A binder for this site on citrate lyase holo-[acyl-carrier protein] synthase from Xanthomonas oryzae faces a chemically mixed surface. Acidic and basic side chains lie among small apolar patches and exposed loop backbone, and any polar group that becomes buried needs a partner to replace the water it loses. The binder considered here is an 83-residue minibinder. Every structure, and every gain, loss or lack of change in binding, is estimated by computation rather than measured.

The target sequence is: MRSGELSPAQKVCEFRDQIADARASLLAGSRMTVLQLGVNVPGFPKDRAAASRAFAAGLKAVQGMALPVRPARQFVGDSGLAALFVCDAPPVDVKRAAVGLEEASLVGRTWDIDVYGPDGRTVARADLRIGPRECFVCNGVAKRCAATRAHDLATVAARFDALAMSEPAS

The starting binder sequence is: NEIEELAEEFLDDISEFALENAEDPVGLKEKIIDRIDELEKENPKLGEAAKLFKRYLEREPDDDIGDFSIYELFKDEILKELQ

Predicted starting complex, target first:
Amino acid sequence: MRSGELSPAQKVCEFRDQIADARASLLAGSRMTVLQLGVNVPGFPKDRAAASRAFAAGLKAVQGMALPVRPARQFVGDSGLAALFVCDAPPVDVKRAAVGLEEASLVGRTWDIDVYGPDGRTVARADLRIGPRECFVCNGVAKRCAATRAHDLATVAARFDALAMSEPAS
Amino acid sequence: NEIEELAEEFLDDISEFALENAEDPVGLKEKIIDRIDELEKENPKLGEAAKLFKRYLEREPDDDIGDFSIYELFKDEILKELQ
Repeated sequence: MRSGELSPAQKVCEFRDQIADARASLLAGSRMTVLQLGVNVPGFPKDRAAASRAFAAGLKAVQGMALPVRPARQFVGDSGLAALFVCDAPPVDVKRAAVGLEEASLVGRTWDIDVYGPDGRTVARADLRIGPRECFVCNGVAKRCAATRAHDLATVAARFDALAMSEPAS
Repeated sequence: NEIEELAEEFLDDISEFALENAEDPVGLKEKIIDRIDELEKENPKLGEAAKLFKRYLEREPDDDIGDFSIYELFKDEILKELQ
């Protein structure tokens, strides 16, 4: 397979590498907190209409935060939807606000908002004593369900689409 | 059929391993990477797909393996390699 005709798996890996490189450059250059907005899209392509709508809502939500966030980079394609922001605020405060956004609406459940301190480390929900993200399908932990193949992809995708098409809180 | 069964056995092993270790999510990513390495040693034909799977996991935050499509994505890659 030629590099210009990458498989879906290769495209997703390249997408994630590009974001990681951009994030590292921002952290090295700014000494500020970096916020990474993503959308946890089941399946491929990852930029279908429901996902793009959820991403647009996420961009609006992050830009409306009561913190000094500034957009830095945006990545849009069939392999993913992501945006990087810089914020002159402590990483813990940014993560707490980010979790608030994720939990404020049904569409917010589709977002994967990661927060990186200047040292390049993430702030986890557990560091703030906040529960893990909920699975789209059950009352369980999202990352456990994903890692263990708890649900078939079609079921997960249908639940994602329903959340993504819900009315944003605002 | 036989290739699809091999791919499913690989993915089932990884997902069952993840389930057995899910009570302590700290370090789960690294444990799964190590398991993939073990399975690759047992079946070197999985080499490129295993490499991509590990590359994907290395970009996850330490406590977040949240892509519901990861197994289906890499099933397709395994099937391609084994043909």

Each mutant is made from the best design so far and compared with it, and its mutations are carried forward only if it improves on that design.

The first mutant combines Leu52Ile in helix 3 with Lys80Asn in helix 4. Binder Leu52 rests against target Gln10 and Cys13, while Lys80 only grazes target Met1 and Ser7. The pair is predicted to be harmful. Ile52 keeps target Gln10 but loses Cys13, and Asn80 finds no lasting partner. Branching closer to the backbone may fit this helical face less well, although the two mutations cannot be separated.

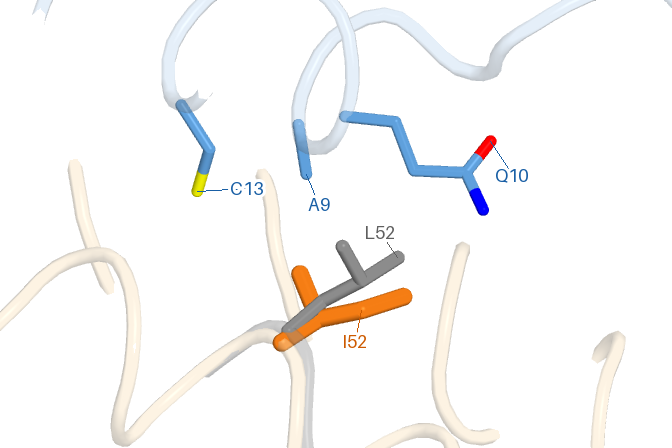
Leu52Ile is shown beside target Ala9, Gln10 and Cys13, with the old side chain in gray, the new one in orange and target residues in blue. Here and below, any dashes link polar atoms that lie close in one sampled model; some don't hold up in repeat predictions, and the text doesn't count them.

Arg55Ala and Glu77Ser also alter helices 3 and 4. Binder Arg55 lies against target Cys13 and forms salt bridges with Glu14 and Asp17, while binder Glu77 hydrogen-bonds to target Ser7. Computed binding goes down sharply. Both shorter side chains merely brush the target. Losing arginine's combination of aliphatic packing and charge pairing is a plausible cause, but the missing hydrogen bond may contribute.

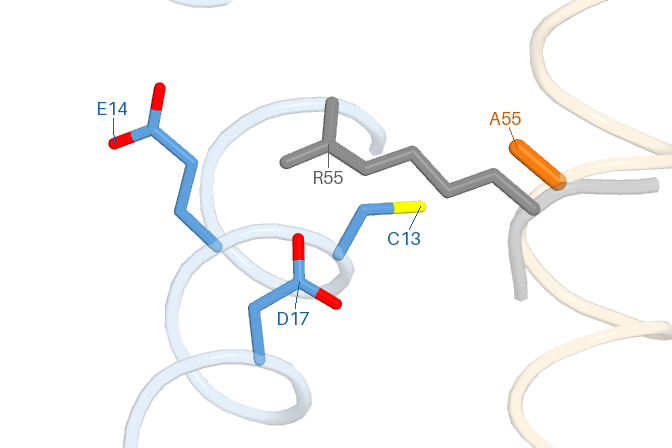
Arg55Ala is shown with target Cys13, Glu14 and Asp17.

Tyr56Glu and Arg59Thr both fall in helix 3. Binder Tyr56 contacts target Val12 and Arg16, with a backbone hydrogen bond to the latter; binder Arg59 lies along target Arg16, Asp17 and Ala20 and pairs with the aspartate. The mutant is predicted to be strongly deleterious. It cannot be placed reliably on the target, so its contacts are unknown. Removing an aromatic ring and a positive charge together probably undermines the docking of this helix.

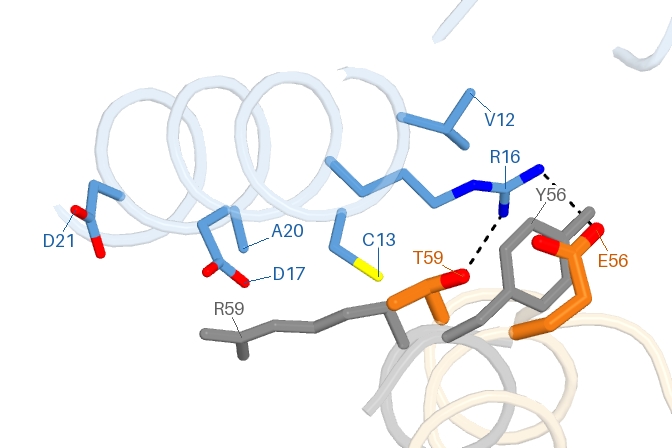
Tyr56Glu and Arg59Thr are shown with target Val12, Arg16, Asp17 and Ala20.

Ile65Ser changes the loop between helices 3 and 4, where the isoleucine makes only glancing contact with target Lys143, Ala146 and Ala147. The mutation is predicted to be beneficial and is carried forward. Ser65 sits against target Asn40, hydrogen-bonds to Asp112 through both side chain and backbone, and pairs its backbone with that of Lys143. A small hydroxyl-bearing residue seems to let the loop settle among polar groups that an isoleucine side chain cannot satisfy.

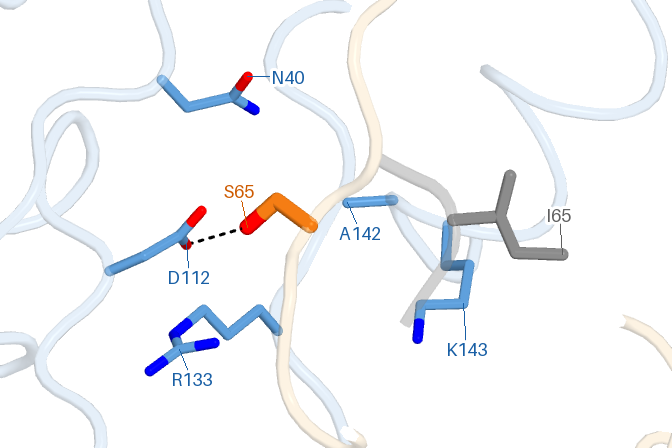
Ile65Ser is shown near target Asn40, Asp112 and Lys143, with the old binder laid onto the new pose.

Glu8Asp shortens a helix 1 side chain that forms a salt bridge with target Arg149. Its predicted effect is neutral. Asp8 has no persistent contact, which suggests that this bridge is dispensable, perhaps because other binder residues also engage the arginine.

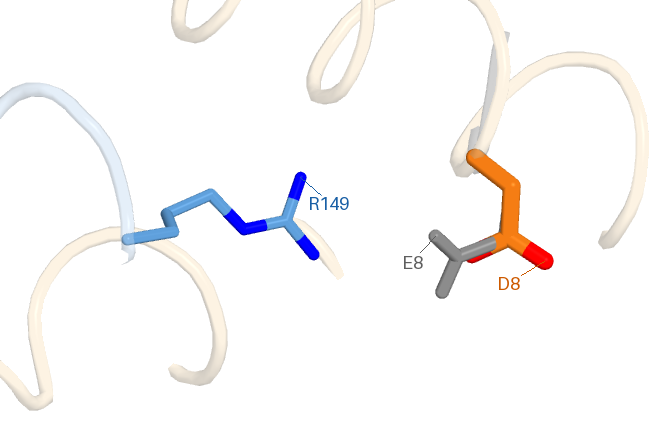
Glu8Asp is shown with target Arg149.

Ala18Asn in helix 1 accompanies Phe68Val in the loop before helix 4. Binder Ala18 touches target Ala147, and Phe68 lies against target Cys135, Cys145, Ala146 and Val156. This mutant underperforms in silico. Asn18 retains the alanine's contact, while Val68 keeps only target Val156 of its former partners and gains Asn40 and Pro42. Either the altered loop packing or a polar amide against an apolar patch could be responsible.

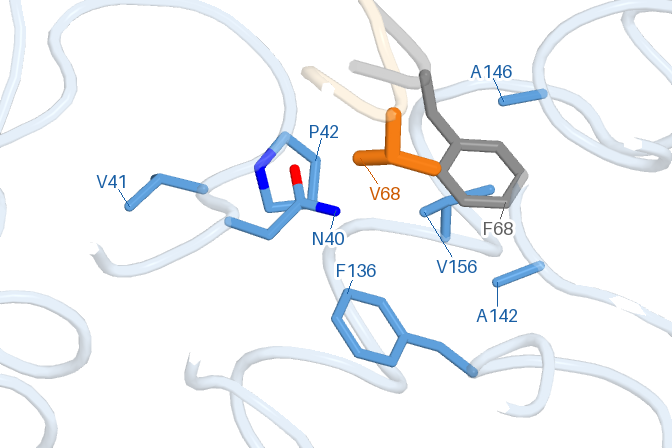
Phe68Val is shown among target Asn40, Pro42, Ala146 and Val156.

Glu72Asp trims a helix 4 residue that leans on target Leu153. Computed binding is essentially unchanged. Asp72 reaches the same leucine, so the extra methylene appears unnecessary.

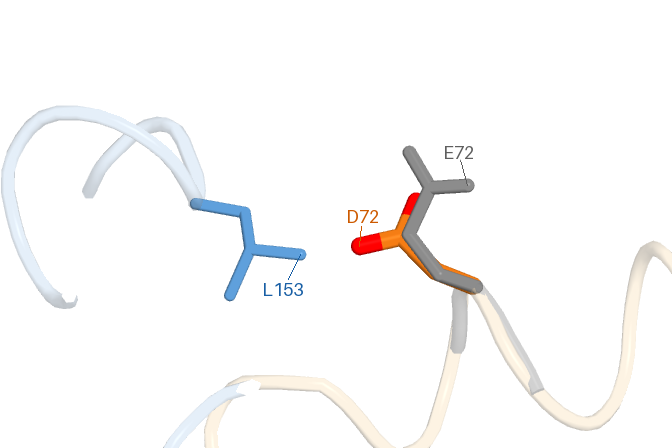
Glu72Asp is shown with target Leu153.

Glu77His and Lys80Met lie further along helix 4, where Glu77 hydrogen-bonds to target Ser7 and Lys80 skims target Glu5 and Ser7. The mutant is more likely to bind, by the model, and both mutations are kept. His77 preserves the hydrogen bond and rests on target Ser7, Ala9 and Gln10, while Met80 meets target Met1 and Ser7. Broader packing near the target's amino terminus probably explains the gain, which belongs to the pair.

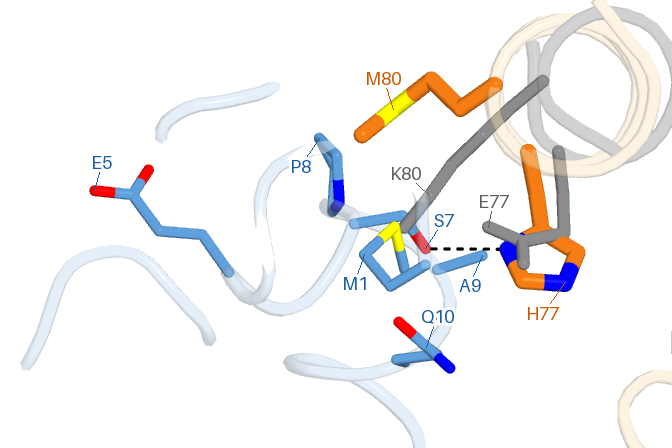
Glu77His and Lys80Met are shown with target Met1, Ser7, Ala9 and Gln10.

In the same helix, Tyr71Val is paired with Glu81Pro. Binder Tyr71 hydrogen-bonds to the backbone of target Ala147 and lies against Ala147 and Arg149; binder Glu81 scarcely reaches target Gln10. The predicted effect is severely harmful. Neither new residue holds a contact, the binder shifts, and packing along helix 1 is lost. Valine lacks tyrosine's reach and hydroxyl, and proline may distort the helix end, so either could contribute.

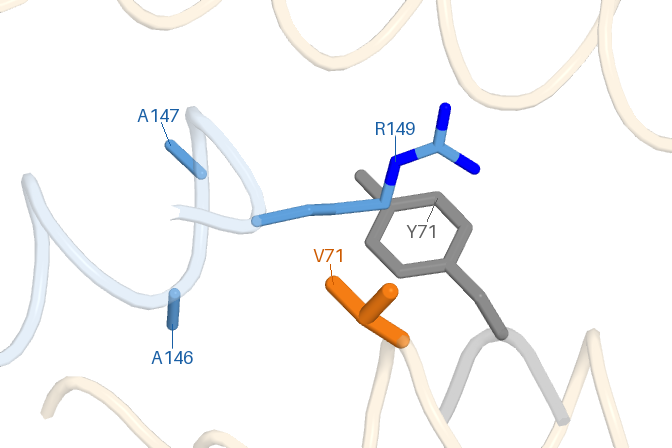
Tyr71Val is shown with target Ala146, Ala147 and Arg149.

Ala22Leu and Asp64Gly affect separate loops. Binder Ala22 touches target Arg144 and makes a backbone hydrogen bond to it, while Asp64 sits near the like charges of target Asp112 and Asp114. The combination is predicted to be neutral. Leu22 contacts target Arg144 and Thr148 without the hydrogen bond, and Gly64 makes little contact. Relief of repulsion may be offset by the lost bond or a more flexible loop.

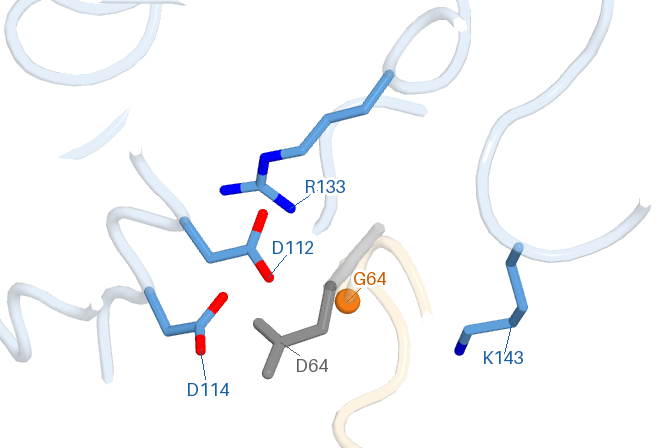
Asp64Gly is shown with target Asp112, Asp114, Arg133 and Lys143.

Leu11Phe in helix 1 comes with Leu73Val in helix 4. Binder Leu11 brushes target Arg149, and Leu73 rests on target Ala9. Computed binding goes down. Phe11 makes a backbone hydrogen bond to target Arg149, and Val73 touches target Pro8 and Ala9. These contacts do not explain the decline.

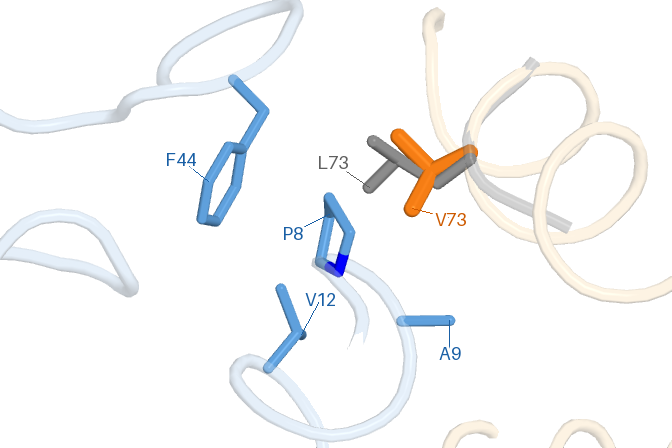
Leu73Val is shown with target Pro8, Ala9, Val12 and Phe44.

Ser65Gly and His77Glu revisit the loop and helix 4. Binder Ser65 engages target Asn40, Asp112 and Lys143, and His77 covers target Ser7, Ala9 and Gln10. The pair is predicted to be deleterious. Gly65 keeps the backbone hydrogen bonds but loses the side-chain bond to target Asp112 and the packing against Asn40. Binder Glu77 gains a salt bridge to target Arg2 but packs less broadly. The result is consistent with a role for the hydroxyl, the histidine ring or both.

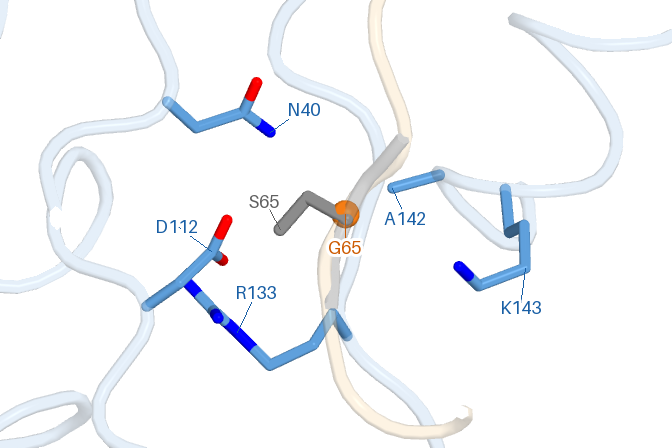
Ser65Gly is shown with target Asn40, Asp112 and Lys143.

Glu72Ser removes a charge from helix 4, at a position now only in marginal contact with target Leu153. It is predicted to be harmless but brings no gain. Ser72 is equally peripheral, and together with the aspartate result this suggests a tolerant position.

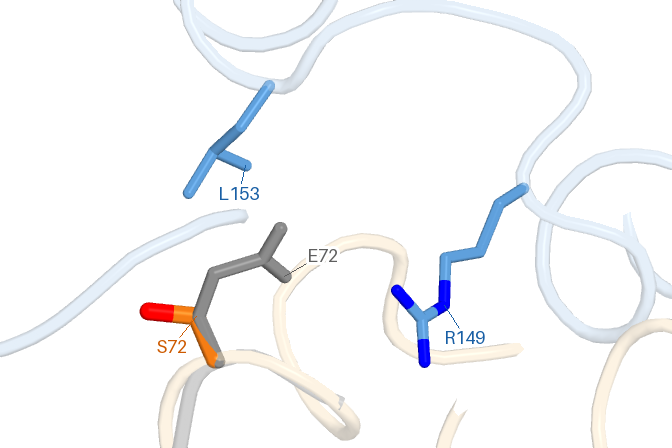
Glu72Ser is shown with target Arg149 and Leu153.

Pro25Ile and Phe68Pro are both loop mutations. Binder Pro25 hardly reaches target Arg144, while Phe68 contacts target Cys145, Ala146 and Val156. The mutant outperforms the best design so far in silico and replaces it. Ile25 lies against target Val141 and Arg144, Pro68 meets target Pro42 and Val156, and binder Glu23 gains a backbone hydrogen bond to target Arg144. New apolar packing and a stiffer approach to helix 4 may both help. Neither mutation is isolated, but an aromatic ring at binder position 68 is evidently not required in this context.

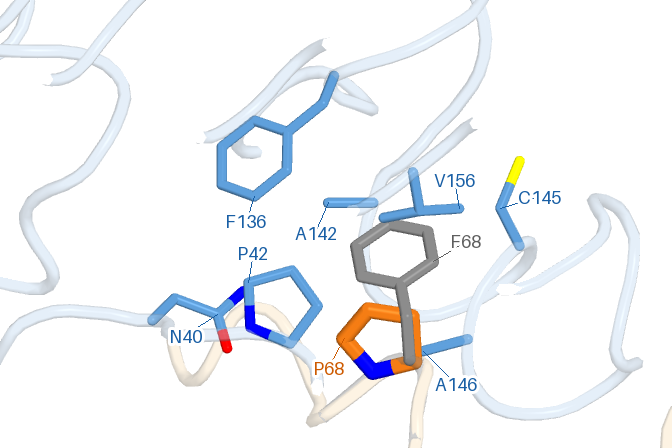
Phe68Pro is shown among target Pro42, Cys145, Ala146 and Val156.

Arg59Gln replaces the helix 3 residue that lies on target Arg16 and Ala20 and forms a salt bridge with Asp17. Computed binding holds about level. Gln59 hydrogen-bonds to target Asp17 and the Cys13 backbone, and rests against Cys13 and Arg16. A long neutral donor can apparently stand in for the charge.

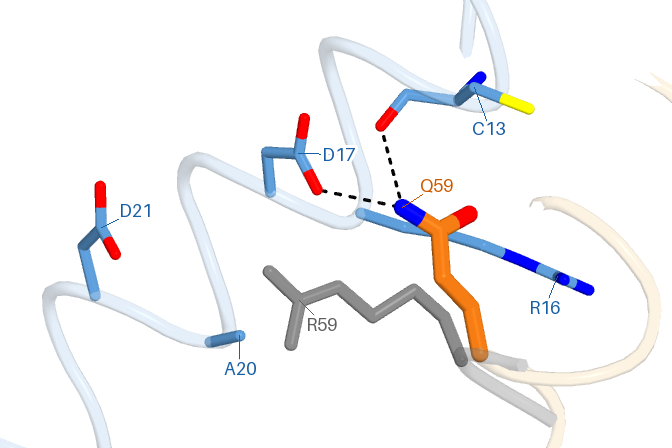
Arg59Gln is shown with target Cys13, Arg16, Asp17 and Ala20.

Ser69Glu sits at the start of helix 4, where serine touches target Pro42 and Leu153 and hydrogen-bonds to the Gly43 backbone. By the model, the mutant is about as likely to bind. Glu69 loses that bond but lies against the same residues, and binder Asp67 now bonds to the backbone of target Gly43, which may compensate.

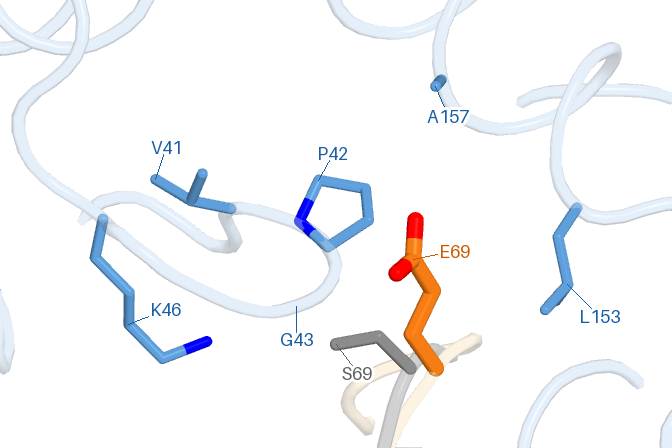
Ser69Glu is shown with target Pro42, Gly43, Lys46 and Leu153.

Glu48Leu in helix 3 is combined with Asp67Tyr in the following loop. Binder Glu48 grazes target Gln10, and Asp67 forms a salt bridge with target Lys46. The mutant underperforms by a wide margin in silico. Leu48 has no stable contact, while Tyr67 lies against target Lys46 and hydrogen-bonds to it and to the Gly43 backbone. These interactions may be a poor substitute for the charge pair, although an exposed leucine could also be costly.

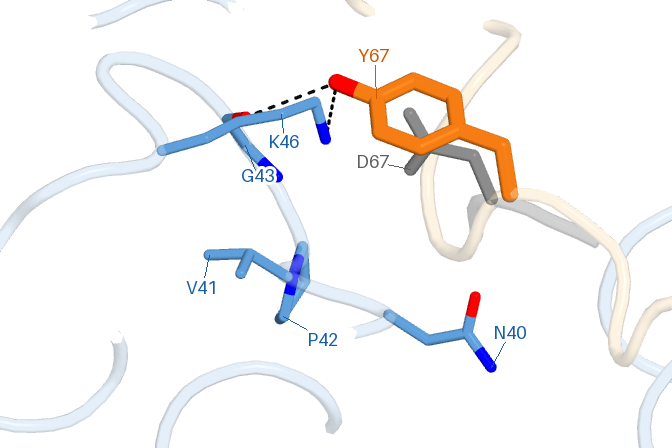
Asp67Tyr is shown with target Pro42, Gly43 and Lys46.

The best design overall carries Pro25Ile, Ile65Ser, Phe68Pro, Glu77His and Lys80Met. It far outperforms the starting design in silico, and its interface is predicted with confidence.

Its sequence is: NEIEELAEEFLDDISEFALENAEDIVGLKEKIIDRIDELEKENPKLGEAAKLFKRYLEREPDDDSGDPSIYELFKDHILMELQ

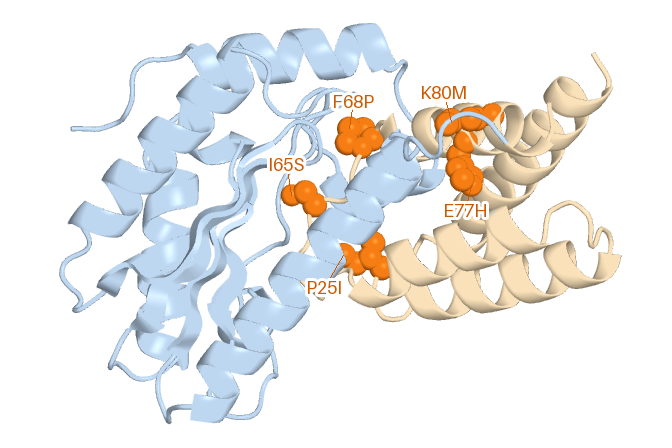
The whole final complex is shown with the target in pale blue, the binder in pale orange and the side chains that differ from the start as orange spheres.

The predictions favor a binder whose central loop matches the target's polar groups. The clearest preference is for serine at binder position 65, bonding to target Asp112 and the Lys143 backbone. The others rest largely on paired mutations. Nearby, they point to an acid at binder position 67 facing target Lys46, with proline accommodated at 68. In helix 3 they favor Leu52, Arg55 and Tyr56 against the target helix spanning Ala9 to Asp17, and a long hydrogen-bond donor at binder position 59. Elsewhere on the binder, they favor tyrosine at 71 for the backbone of target Ala147, an apolar residue at 25 beside target Val141, and histidine and methionine at 77 and 80 around target Ser7.

Binder positions 8, 69 and 72 tolerate the polar substitutions tried. The changes to avoid, on these predictions, are those found in the most deleterious mutants: stripping the large side chains from helix 3, shrinking Tyr71 while placing proline late in helix 4, and exchanging the acids at 48 and 67 for bulky uncharged residues.